# Shaping an antibody Fv against ribosomal protein uL23

The starting design is an antibody Fv with no reliably modelled position on its target, the large ribosomal subunit protein uL23 from Planctomycetota. All structures and all gains or losses in binding described here are computed, and none has been checked by experiment.

Target sequence: MHALYIVKKPLVTEKITYGMNEHNQYAFEVDPRASKTEIKKAVEELYNVKVVGVNTQLRKGKHRRLKYGVVTEPLQKRAIVRLAEGSTIELF

Starting design: VH: QVQLQESGPGLVKPSETLSLTCTVSGFMIYLLPWHWVRQAPGKGLEWLGVINLFERTRYNTPFTSRLTISVDTSKNQFSLKLSSVTAADTAVYYCARSISRHFDHWGQGTLVTVSS VL: EIVLTQSPDFQSVTPKEKVTITCRASQSVKDNLHWYQQKPDQSPKLLIKHTSKLASGIPSRFSGSGSGTDFTLTINSLEAEDAATYYCQQSHSLLWTFGQGTKLEIK

Co-folded model of the target and the binder:
């Protein structure tokens, strides 16, 4: 799977996670079908960094009650990527 | 299919501000870094600066006081403003995308002439 | 800060010959050295990334080598369409820089 199809957008929660995240970690929305290995390779390729850890969370869509039935929103997958010391995505 | 297109005035008077916009299609601007590069007539390429996915900027040393690069994610565009221009700022201006620290896509370039 | 010096500045070359262009960095850039081709009135085009990796769609007659401070772009059998200006570019430092360019013409 091509790296640009795997990484969908950065999740901008820096103010909330700053105090908890002194370990050089970054959050992304990713393709729900992407494996941890694919996510690691995609992030390394896109940003030229070394990834030492990937955690993923698959978030199921909300059920919305409509007059004639229930609609389920699409799945969303979040990845937390930890970079090696000396690697940062904030650099270019 | 990613495309970059520069737009803006081709003629700017000395001491005024040069303002250019790069419109990006086929790719969401907030995923990768975006650069401005220029080339004076008959001269080599000169890197001006970059804006990254967190909207942080870095400018080449000669331009730190005059250059502003900004992004408008709602329009999928990024912009260059260069203040206090002189004839030395006459150049073709390119916008470009980087991936893994190299440029993989360039705009067609737009000539900006600084003249009275 | 990192100055890239290309050699030669200009070269007139016969088709089918092997062409070598060098790029020397003022300090190590490791493998963060890339090559671009610019034909007259056109935008630059990526040829080689990370010293030796051929960009998508680039003919195999182009190759790159080197490390640290000394880098080489080679065109193994020059074609008429290869008349252009060639630039090296480093992205090792926070301030990206280009070499001054090497112009190739066909005899």
């Amino acid at each position: 799977m091509h790296a640009l199809y795997i990484v969908k957008k950065p999740l901008v929660t820096e103010k909330i996670t700053y105090g908890m995240n002194e370990h050089n970690q970054y959050a992304f929305e990713v393709d729900p079908r992407a494996s941890k290995t694919e996510i690691k390779k995609a992030v390394e390729e896109l940003y030229n960094v070394k990834v030492v850890g990937v955690n993923t969370q698959l978030r199921k869509g909300k059920h919305r009650r409509l007059k004639y039935g229930v609609v389920t929103e699409p799945l969303q997958k979040r990845a937390i990527v930890r970079l090696a010391e000396g690697s940062t995505i904030e650099l270019f | 299919q990613v495309q970059l297109q520069e737009s803006g005035p081709g003629l700017v008077k000395p001491s005024e501000t040069l303002s250019l916009t790069c419109t990006v299609s086929g790719f969401m601007i907030y995923l990768l870094p975006w650069h401005w590069v220029r080339q004076a007539p008959g001269k080599g390429l000169e890197w001006l600066g970059v804006i990254n996915l967190f909207e942080r900027t870095r400018y080449n040393t000669p331009f730190t006081s005059r250059l502003t690069i900004s992004v408008d994610t709602s329009k999928n565009q990024f912009s260059l403003k260069l203040s206090s221009v002189t004839a030395a700022d006459t150049a073709v201006y390119y916008c470009a995308r980087s991936i893994s620290r190299h440029f993989d896509h360039w705009g067609q370039g737009t000539l900006v002439t600084v003249s009275s | 800060e990192i100055v890239l010096t290309q050699s030669p500045d200009f070269q007139s070359v016969t088709p089918k010959e092997k062409v070598t262009i060098t790029c020397r960095a003022s300090q190590s850039v490791k493998d963060n050295l890339h090559w671009y081709q610019q034909k007259p009135d056109q935008s630059p085009k990526l040829l080689i990334k990370h010293t030796s990796k051929l960009a998508s769609g680039i003919p195999s007659r182009f190759s790159g080598s080197g490390s640290g401070t000394d880098f080489t772009l080679t065109i193994n059998s020059l074609e008429a369409e290869d008349a252009a200006t060639y630039y090296c570019q480093q992205s090792h430092s926070l301030l990206w820089t280009f070499g001054q360019g090497t112009k190739l013409e066909i005899k």

Binder residues carry H: for the heavy chain or L: for the light chain, and unprefixed residues belong to the target. Numbering is sequential along each chain and follows no antibody scheme. Each variant is made from the running best, initially the starting design, and compared with it.

## The heavy-chain loops

Variant 1. H:L31V shortens a CDR-H1 leucine that has no assignable contacts. What is the effect?

Prediction: The rank is essentially unchanged, so the starting design stays. The Fv still has no definite placement that could explain the result.

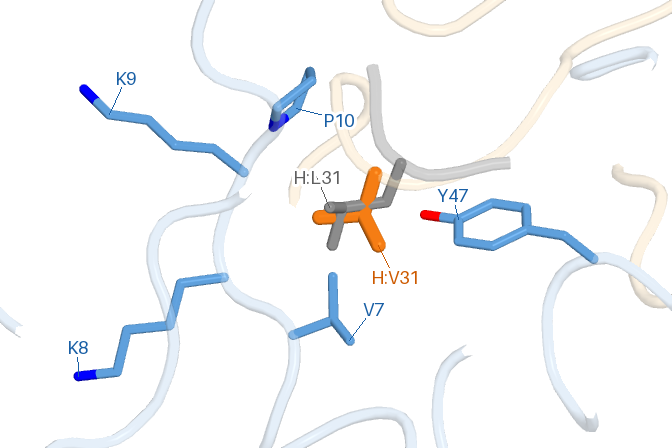
H:L31V near target Val7 to Pro10 and Tyr47, with the old side chain gray, the new one orange and target residues blue. Each close-up shows one of several predicted models, with close polar atoms joined by dashes; a bond that most other predictions lack is treated as absent in the text.

Variant 2. H:V50F adds a ring in CDR-H2, and H:S100Q lengthens a polar side chain in CDR-H3. Neither original residue has a known partner. How does the pair fare?

Prediction: It is tolerated without gain and is not kept. The added bulk leaves the docking unresolved.

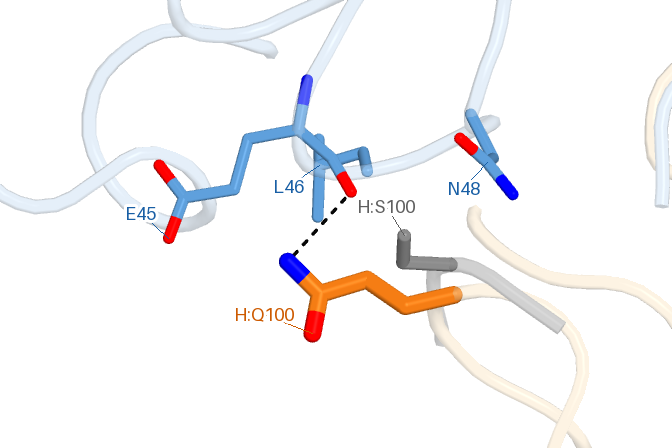
H:S100Q with target Glu45, Leu46 and Asn48.

Variant 3. H:R56K exchanges one positive residue for another in CDR-H2, where contacts are also undefined. Does the rank move?

Prediction: It stays about level, and the arginine remains. With placement still uncertain, little can be inferred about either side chain.

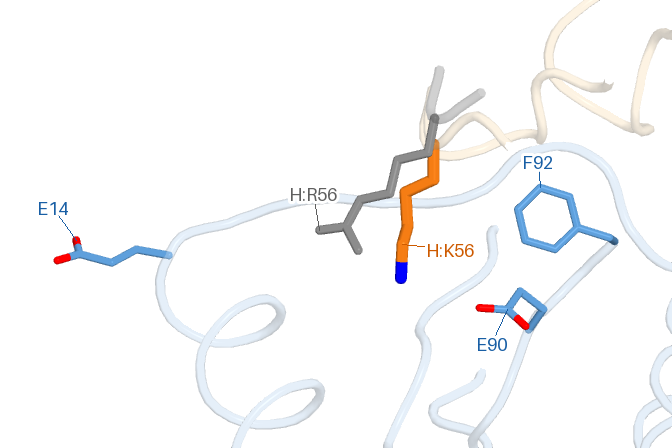
H:R56K with target Glu14, Glu90 and Phe92.

Variant 4. H:L31V is combined with H:P33S, replacing two CDR-H1 residues without established contacts. What follows?

Prediction: The variant ranks higher and becomes the running best. A defined pose appears, with the H:Val31 backbone hydrogen-bonded to Tyr47 and H:Ser33 against the target's terminal Phe92. Since H:L31V alone changes little, H:P33S matters, either by itself or together with valine. Removing proline's ring may free the loop to fit the target.

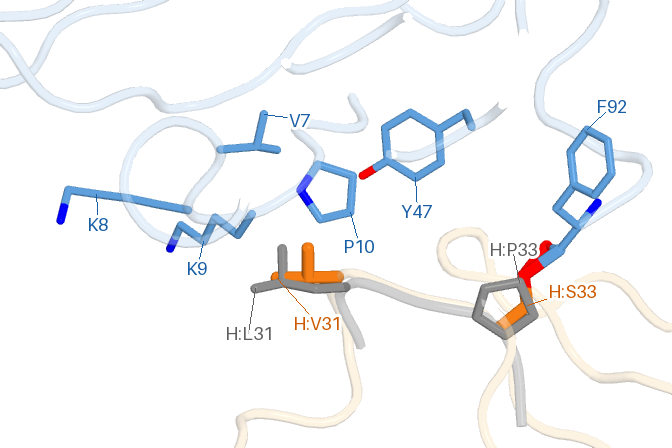
H:L31V and H:P33S with target Val7 to Pro10, Tyr47 and Phe92.

## The surface around Pro10, Glu90 and Phe92

Variant 5. H:Phe54 in CDR-H2 rests against Pro10, Met20, Tyr26 and Ile89, while L:Asn32 in CDR-L1 hydrogen-bonds to Asn48. What do H:F54D and L:N32D do?

Prediction: The predicted effect is strongly negative, and both are dropped. The model no longer settles on a pose. A carboxylate probably suits that largely nonpolar patch poorly, and L:Asp32 lacks asparagine's side-chain hydrogen-bond donor. Either could be responsible.

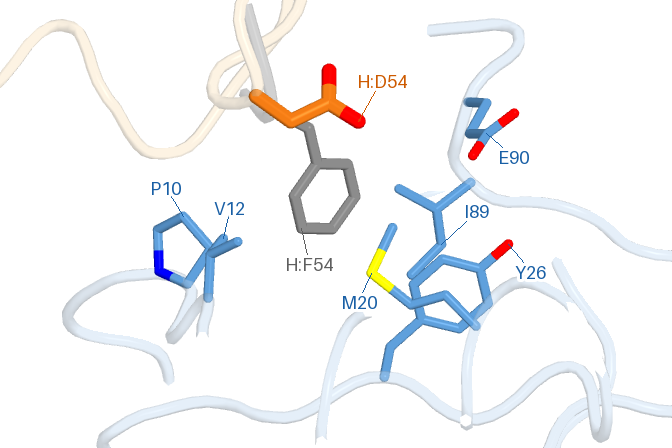
H:F54D laid onto the earlier design's pose, with target Pro10, Val12, Met20, Tyr26, Ile89 and Glu90.

Variant 6. H:Ser33 lies against Phe92, and H:Arg97 in CDR-H3 just grazes Leu4. How do the hydrophobic replacements H:S33I and H:R97W compare?

Prediction: This is a poorer predicted binder, so the running best stands. Its placement becomes uncertain. Branched isoleucine may crowd Phe92, or tryptophan may disturb the base of CDR-H3.

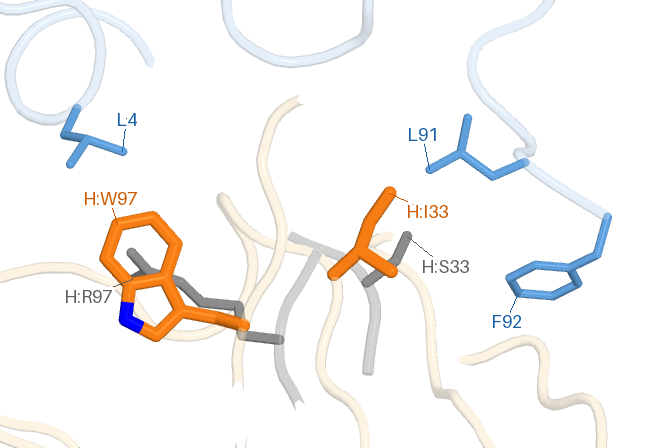
H:S33I and H:R97W with target Leu4, Leu91 and Phe92.

Variant 7. H:Val50 contacts Phe92, and L:Leu94 in CDR-L3 brushes Leu91. What comes of lengthening one and shortening the other with H:V50L and L:L94V?

Prediction: The pair is predicted to be advantageous and is carried forward. Both new side chains meet Phe92, and H:Val31 gains contact with Val7, Lys8 and Lys9. Redistributing nonpolar bulk may fit the target's ring better, though this variant cannot assign the credit.

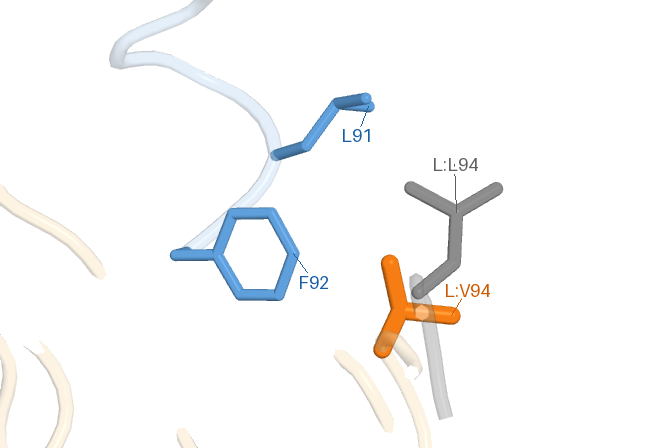
L:L94V with target Leu91 and Phe92.

Variant 8. H:Phe54 now touches Pro10, Val12, Met20, Tyr26, Ile89 and Glu90, and L:Trp96 in CDR-L3 leans on Phe92. What happens when H:F54H and L:W96Y change both rings?

Prediction: The variant ranks far lower and is discarded. No dependable pose remains. Both replacements are smaller and more polar, suggesting that aromatic character alone is insufficient at one or both sites.

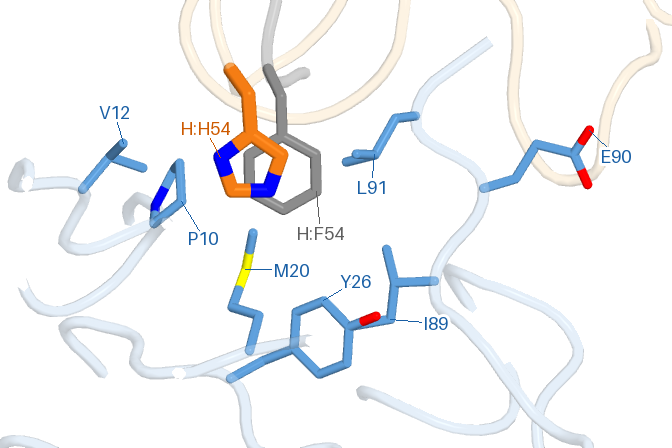
H:F54H with target Pro10, Val12, Met20, Tyr26 and Ile89 to Leu91.

Variant 9. H:Ser33 hydrogen-bonds to the backbone of Phe92, a residue that H:Leu50 also touches. What is expected of H:S33Q with the reversal H:L50V?

Prediction: It is expected to be a weaker binder and is not kept. H:Gln33 only skims Tyr47. H:Val50 and H:Asn52 contact Phe92, but H:Val31 loses Lys9, H:Leu53 loses Ile89 and H:Ile99 loses Leu4. Together with variant 6, this suggests limited room at H:33, although neither variant tests it alone.

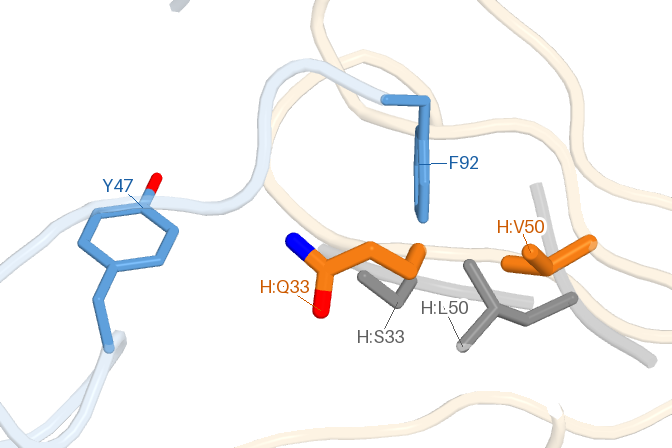
H:L50V and H:S33Q with target Tyr47 and Phe92.

Variant 10. H:Tyr30 in CDR-H1 lies along Lys9, and H:Asn52 in CDR-H2 hydrogen-bonds to the Glu90 backbone. Where do H:Y30E and H:N52Y leave the design?

Prediction: The pair is predicted to be severely damaging and is rejected. The docking loses definition, even though glutamate could in principle pair with lysine. Tyrosine may be too large for asparagine's close backbone contact, or the ring at H:30 may be missed.

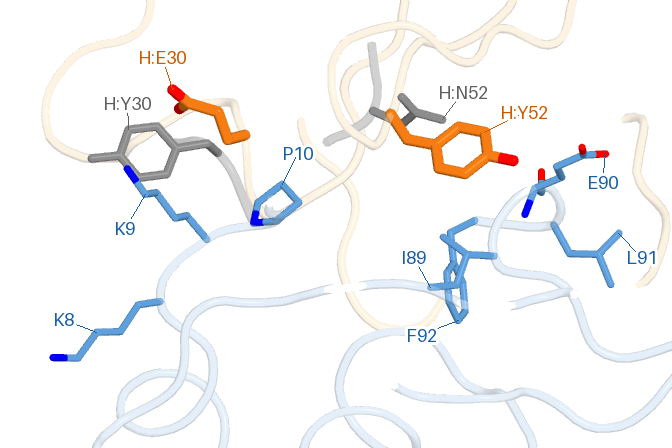
H:N52Y and H:Y30E with target Lys8 to Pro10 and Ile89 to Phe92.

Variant 11. While H:Asn52 bonds to the Glu90 backbone, H:Arg56 lies against that glutamate and forms a salt bridge with it. What is the effect of H:N52S with H:R56G?

Prediction: The result is a far poorer predicted binder with no clear pose, and the running best holds. Serine may not reach the backbone, while glycine removes the positive charge and may loosen the loop. Their shares cannot be separated.

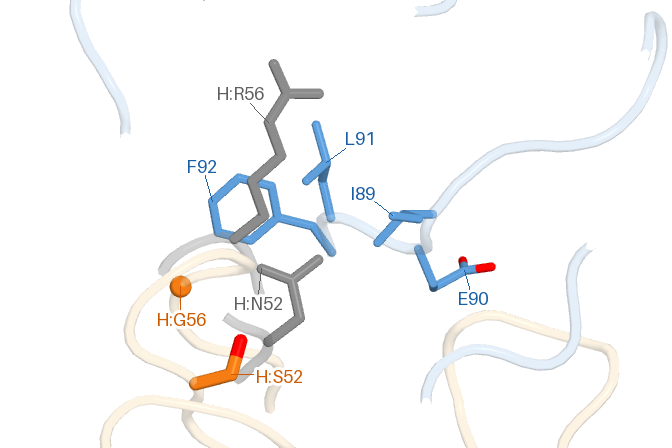
H:N52S and H:R56G with target Ile89 to Phe92.

## The Lys8 strand, the Leu46 helix and their surroundings

Variant 12. H:Ile29 in CDR-H1 has no consistent contact with the target. What does H:I29S do?

Prediction: The predicted effect is positive, giving a new running best. H:Ser29 only grazes Lys8, but the pose shifts. H:Val31 and H:Ser100 now meet Leu46, and H:Arg56 meets Phe92. Meanwhile H:Phe27 leaves Leu4, and H:Val31 leaves Val7 and Lys8. The benefit is probably indirect, with the small polar residue letting CDR-H1 settle differently.

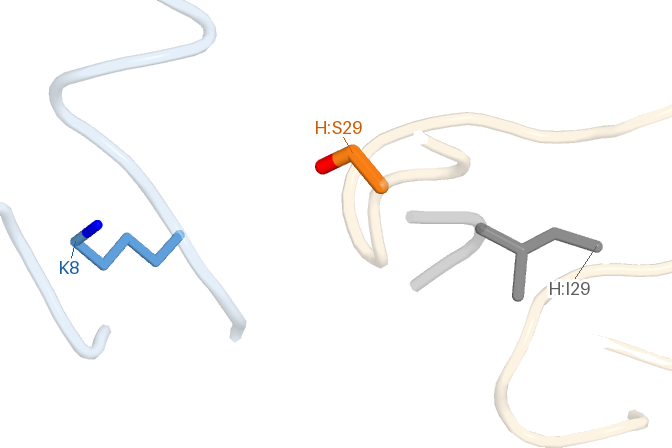
H:I29S with target Lys8.

Variant 13. L:Ser91 in CDR-L3 has no regular target partner. How does adding a positive charge through L:S91K affect the rank?

Prediction: There is no appreciable change, and serine stays. L:Lys91 forms a salt bridge with Glu90, H:Val31 trades Leu46 for Val7 and Lys9, and H:Ser100 gains Tyr47. However, H:Ser100 loses its hydrogen bonds to the Glu45 and Leu46 backbones, which may offset the new charge pair.

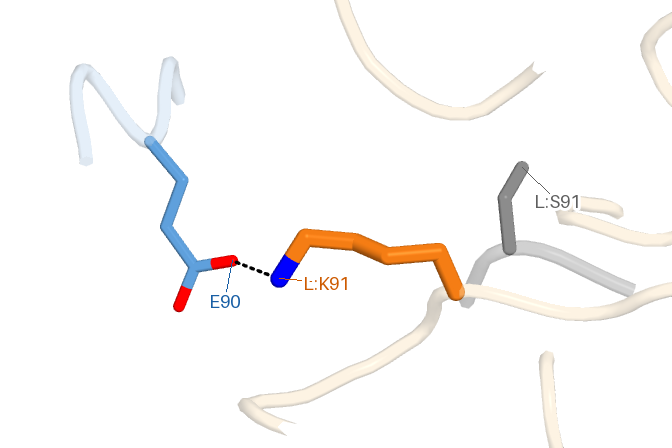
L:S91K with target Glu90.

Variant 14. In the current pose, H:Leu50 no longer touches the target consistently. What does H:L50V do by itself?

Prediction: It is predicted to be tolerated, with no gain, so leucine is retained. H:Val50 contacts Phe92, H:Val31 regains Val7, and H:Ser100 bonds to the Asn48 backbone. Either aliphatic residue seems to fit here. This hints that the partner substitutions drive variants 7 and 9, though those precede the shift in pose.

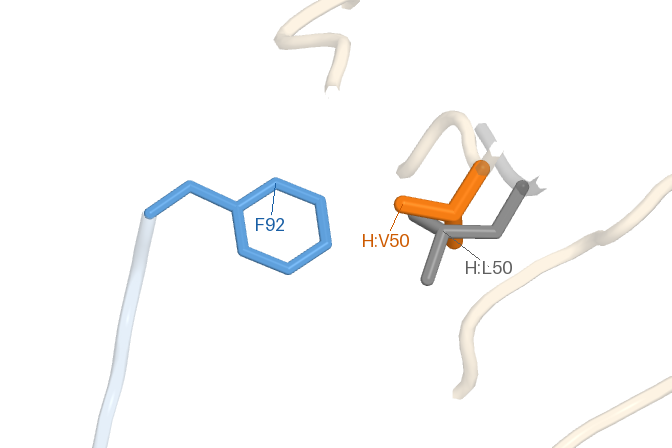
H:L50V with target Phe92.

Variant 15. H:Ser29 brushes Lys8, and H:Val31 sits against Leu46. What follows from enlarging both through H:S29V and H:V31L?

Prediction: A much weaker binder is expected, and neither is kept. H:Val29 finds no steady partner, while H:Leu31 meets Val7 and Lys8 and bonds through its backbone to Tyr47. The pose shifts, bringing H:Phe27 to Leu4, H:Asn52 to the Glu90 backbone and H:Leu53 to Pro10. It also separates H:Leu32 from Leu4, H:Arg56 from Phe92 and H:Ser100 from Leu46. The extra bulk appears to undo much of variant 12's rearrangement.

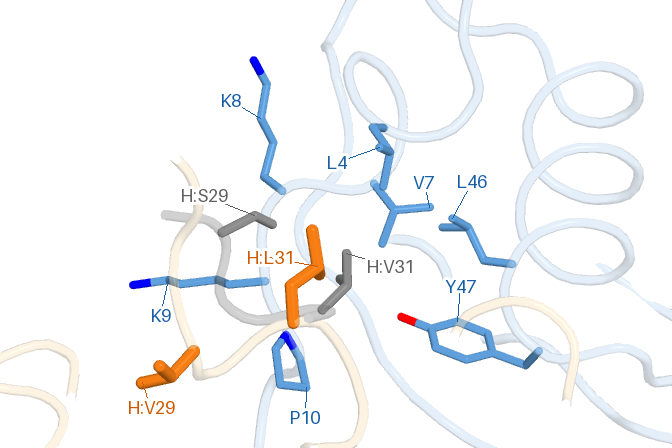
H:V31L and H:S29V with target Leu4, Val7 to Pro10, Leu46 and Tyr47.

Variant 16. H:Arg58 in CDR-H2 rests on Phe92. What happens when H:R58N makes it shorter and neutral?

Prediction: The variant ranks about the same, and arginine stays. H:Asn58 makes no lasting contact, so this interaction seems dispensable, perhaps because H:Arg56 also covers Phe92.

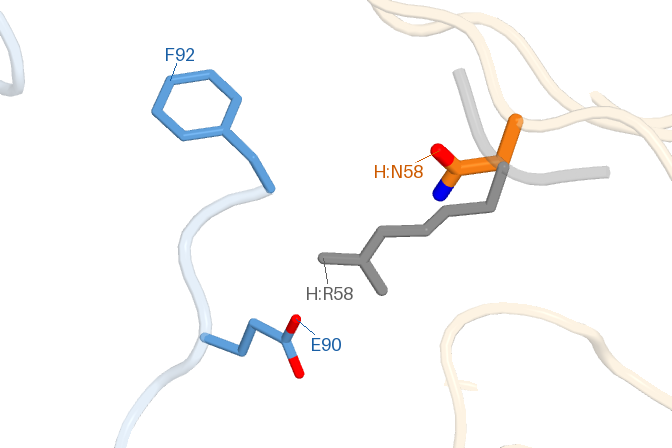
H:R58N with target Glu90 and Phe92.

Variant 17. In CDR-H1, H:Val31 contacts Leu46 and H:Leu32 contacts Leu4. How do H:V31L and H:L32Y fare together?

Prediction: They rank lower and are set aside. H:Leu31 lies against Val7, Lys8 and Lys9, and H:Tyr32 scarcely reaches Leu4. H:Asn52 gains a hydrogen bond to the Leu91 backbone and H:Arg101 bonds to Thr88, but H:Ser100 loses its hold on Glu45 and Leu46. The larger side chains may draw the binder away from that helix.

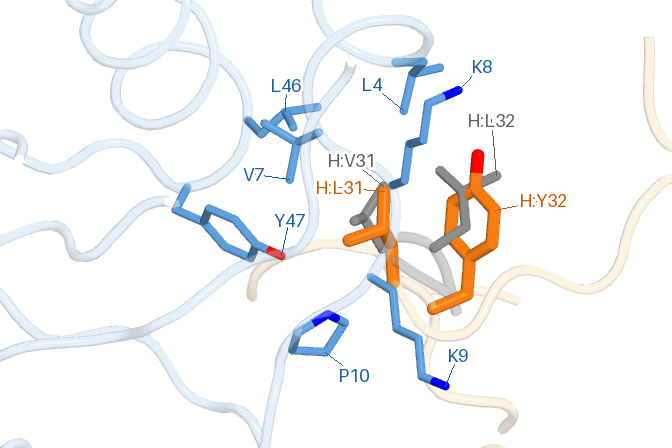
H:V31L and H:L32Y with target Leu4, Val7 to Pro10, Leu46 and Tyr47.

Variant 18. H:Tyr30 lies along Lys9, and H:Arg101 in CDR-H3 forms a salt bridge with Glu90. What is the effect of H:Y30T with H:R101S?

Prediction: The predicted effect is strongly negative, leaving the running best in place. H:Thr30 keeps Lys9 and bonds to the Lys8 backbone, whereas H:Ser101 has no stable partner. H:Ser100 exchanges its earlier bonds to Glu45 and Leu46 for a different bond to the Leu46 backbone and contact with Tyr47, and H:Val31 loses Leu46. The missing salt bridge is a plausible cause, but it is not tested alone.

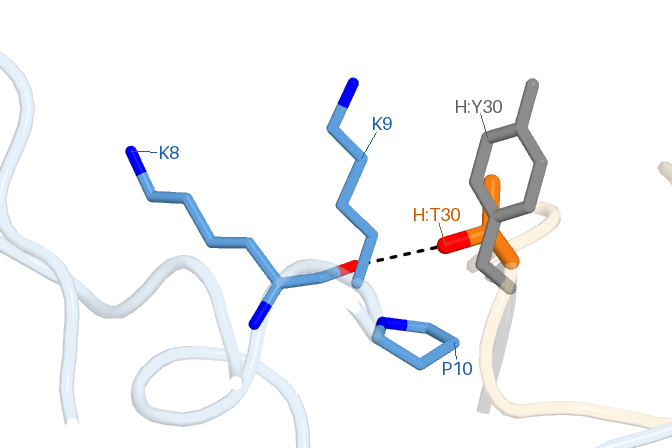
H:Y30T with target Lys8, Lys9 and Pro10.

## The whole interface

The best design overall is variant 12, which carries H:I29S, H:L31V, H:P33S, H:V50L and L:L94V. It ranks far above the start, and its interface is predicted with moderate confidence.

Final design: VH: QVQLQESGPGLVKPSETLSLTCTVSGFMSYVLSWHWVRQAPGKGLEWLGLINLFERTRYNTPFTSRLTISVDTSKNQFSLKLSSVTAADTAVYYCARSISRHFDHWGQGTLVTVSS VL: EIVLTQSPDFQSVTPKEKVTITCRASQSVKDNLHWYQQKPDQSPKLLIKHTSKLASGIPSRFSGSGSGTDFTLTINSLEAEDAATYYCQQSHSVLWTFGQGTKLEIK

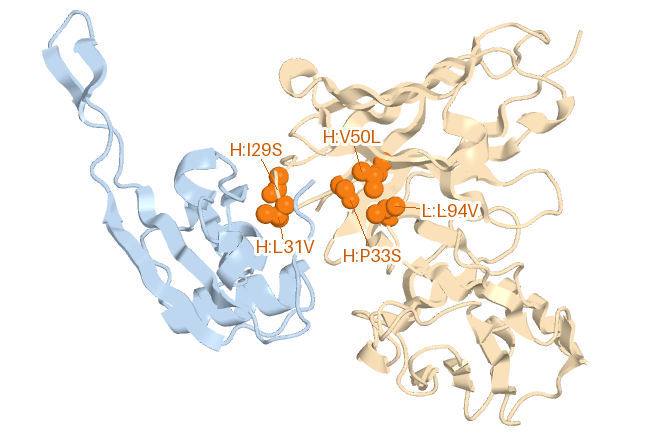
The final complex, with the target pale blue, the binder pale orange and side chains that differ from the start as orange spheres.

The predictions favor a binder that covers the target's nonpolar patches. H:Phe54 supplies a hydrophobic ring for Lys9, Pro10 and Val12, with H:Tyr30 also against Lys9. Aliphatic H:Val31, H:Leu32 and H:Ile99 cover Leu4 and Leu46 between them. Small residues appear to help CDR-H1 fit, most clearly serine at H:29, along with serine at H:33 in the company of H:Val31.

The favored polar contacts are H:Ser100 against the Glu45 and Leu46 backbones, positive H:Arg101 opposite Glu90, and hydrogen bonds from L:Asp31 and L:His50 to Asn48, though these light-chain residues are untested. H:Arg56 covers Phe92. There is some latitude nearby, since H:50 accepts leucine or valine and H:58 accepts arginine or asparagine.

The predictions disfavor added bulk at H:29 and H:31 to H:33, a polar or charged replacement for H:Phe54, and the loss of H:Asn52, H:Arg56 or H:Arg101. These cautions rest mostly on paired substitutions, so H:Tyr30, H:Arg97, L:Asn32 and L:Trp96 are also worth preserving. New contacts alone do not ensure a higher rank: no variant that gives up the grip of H:Ser100 on the Leu46 helix comes out ahead.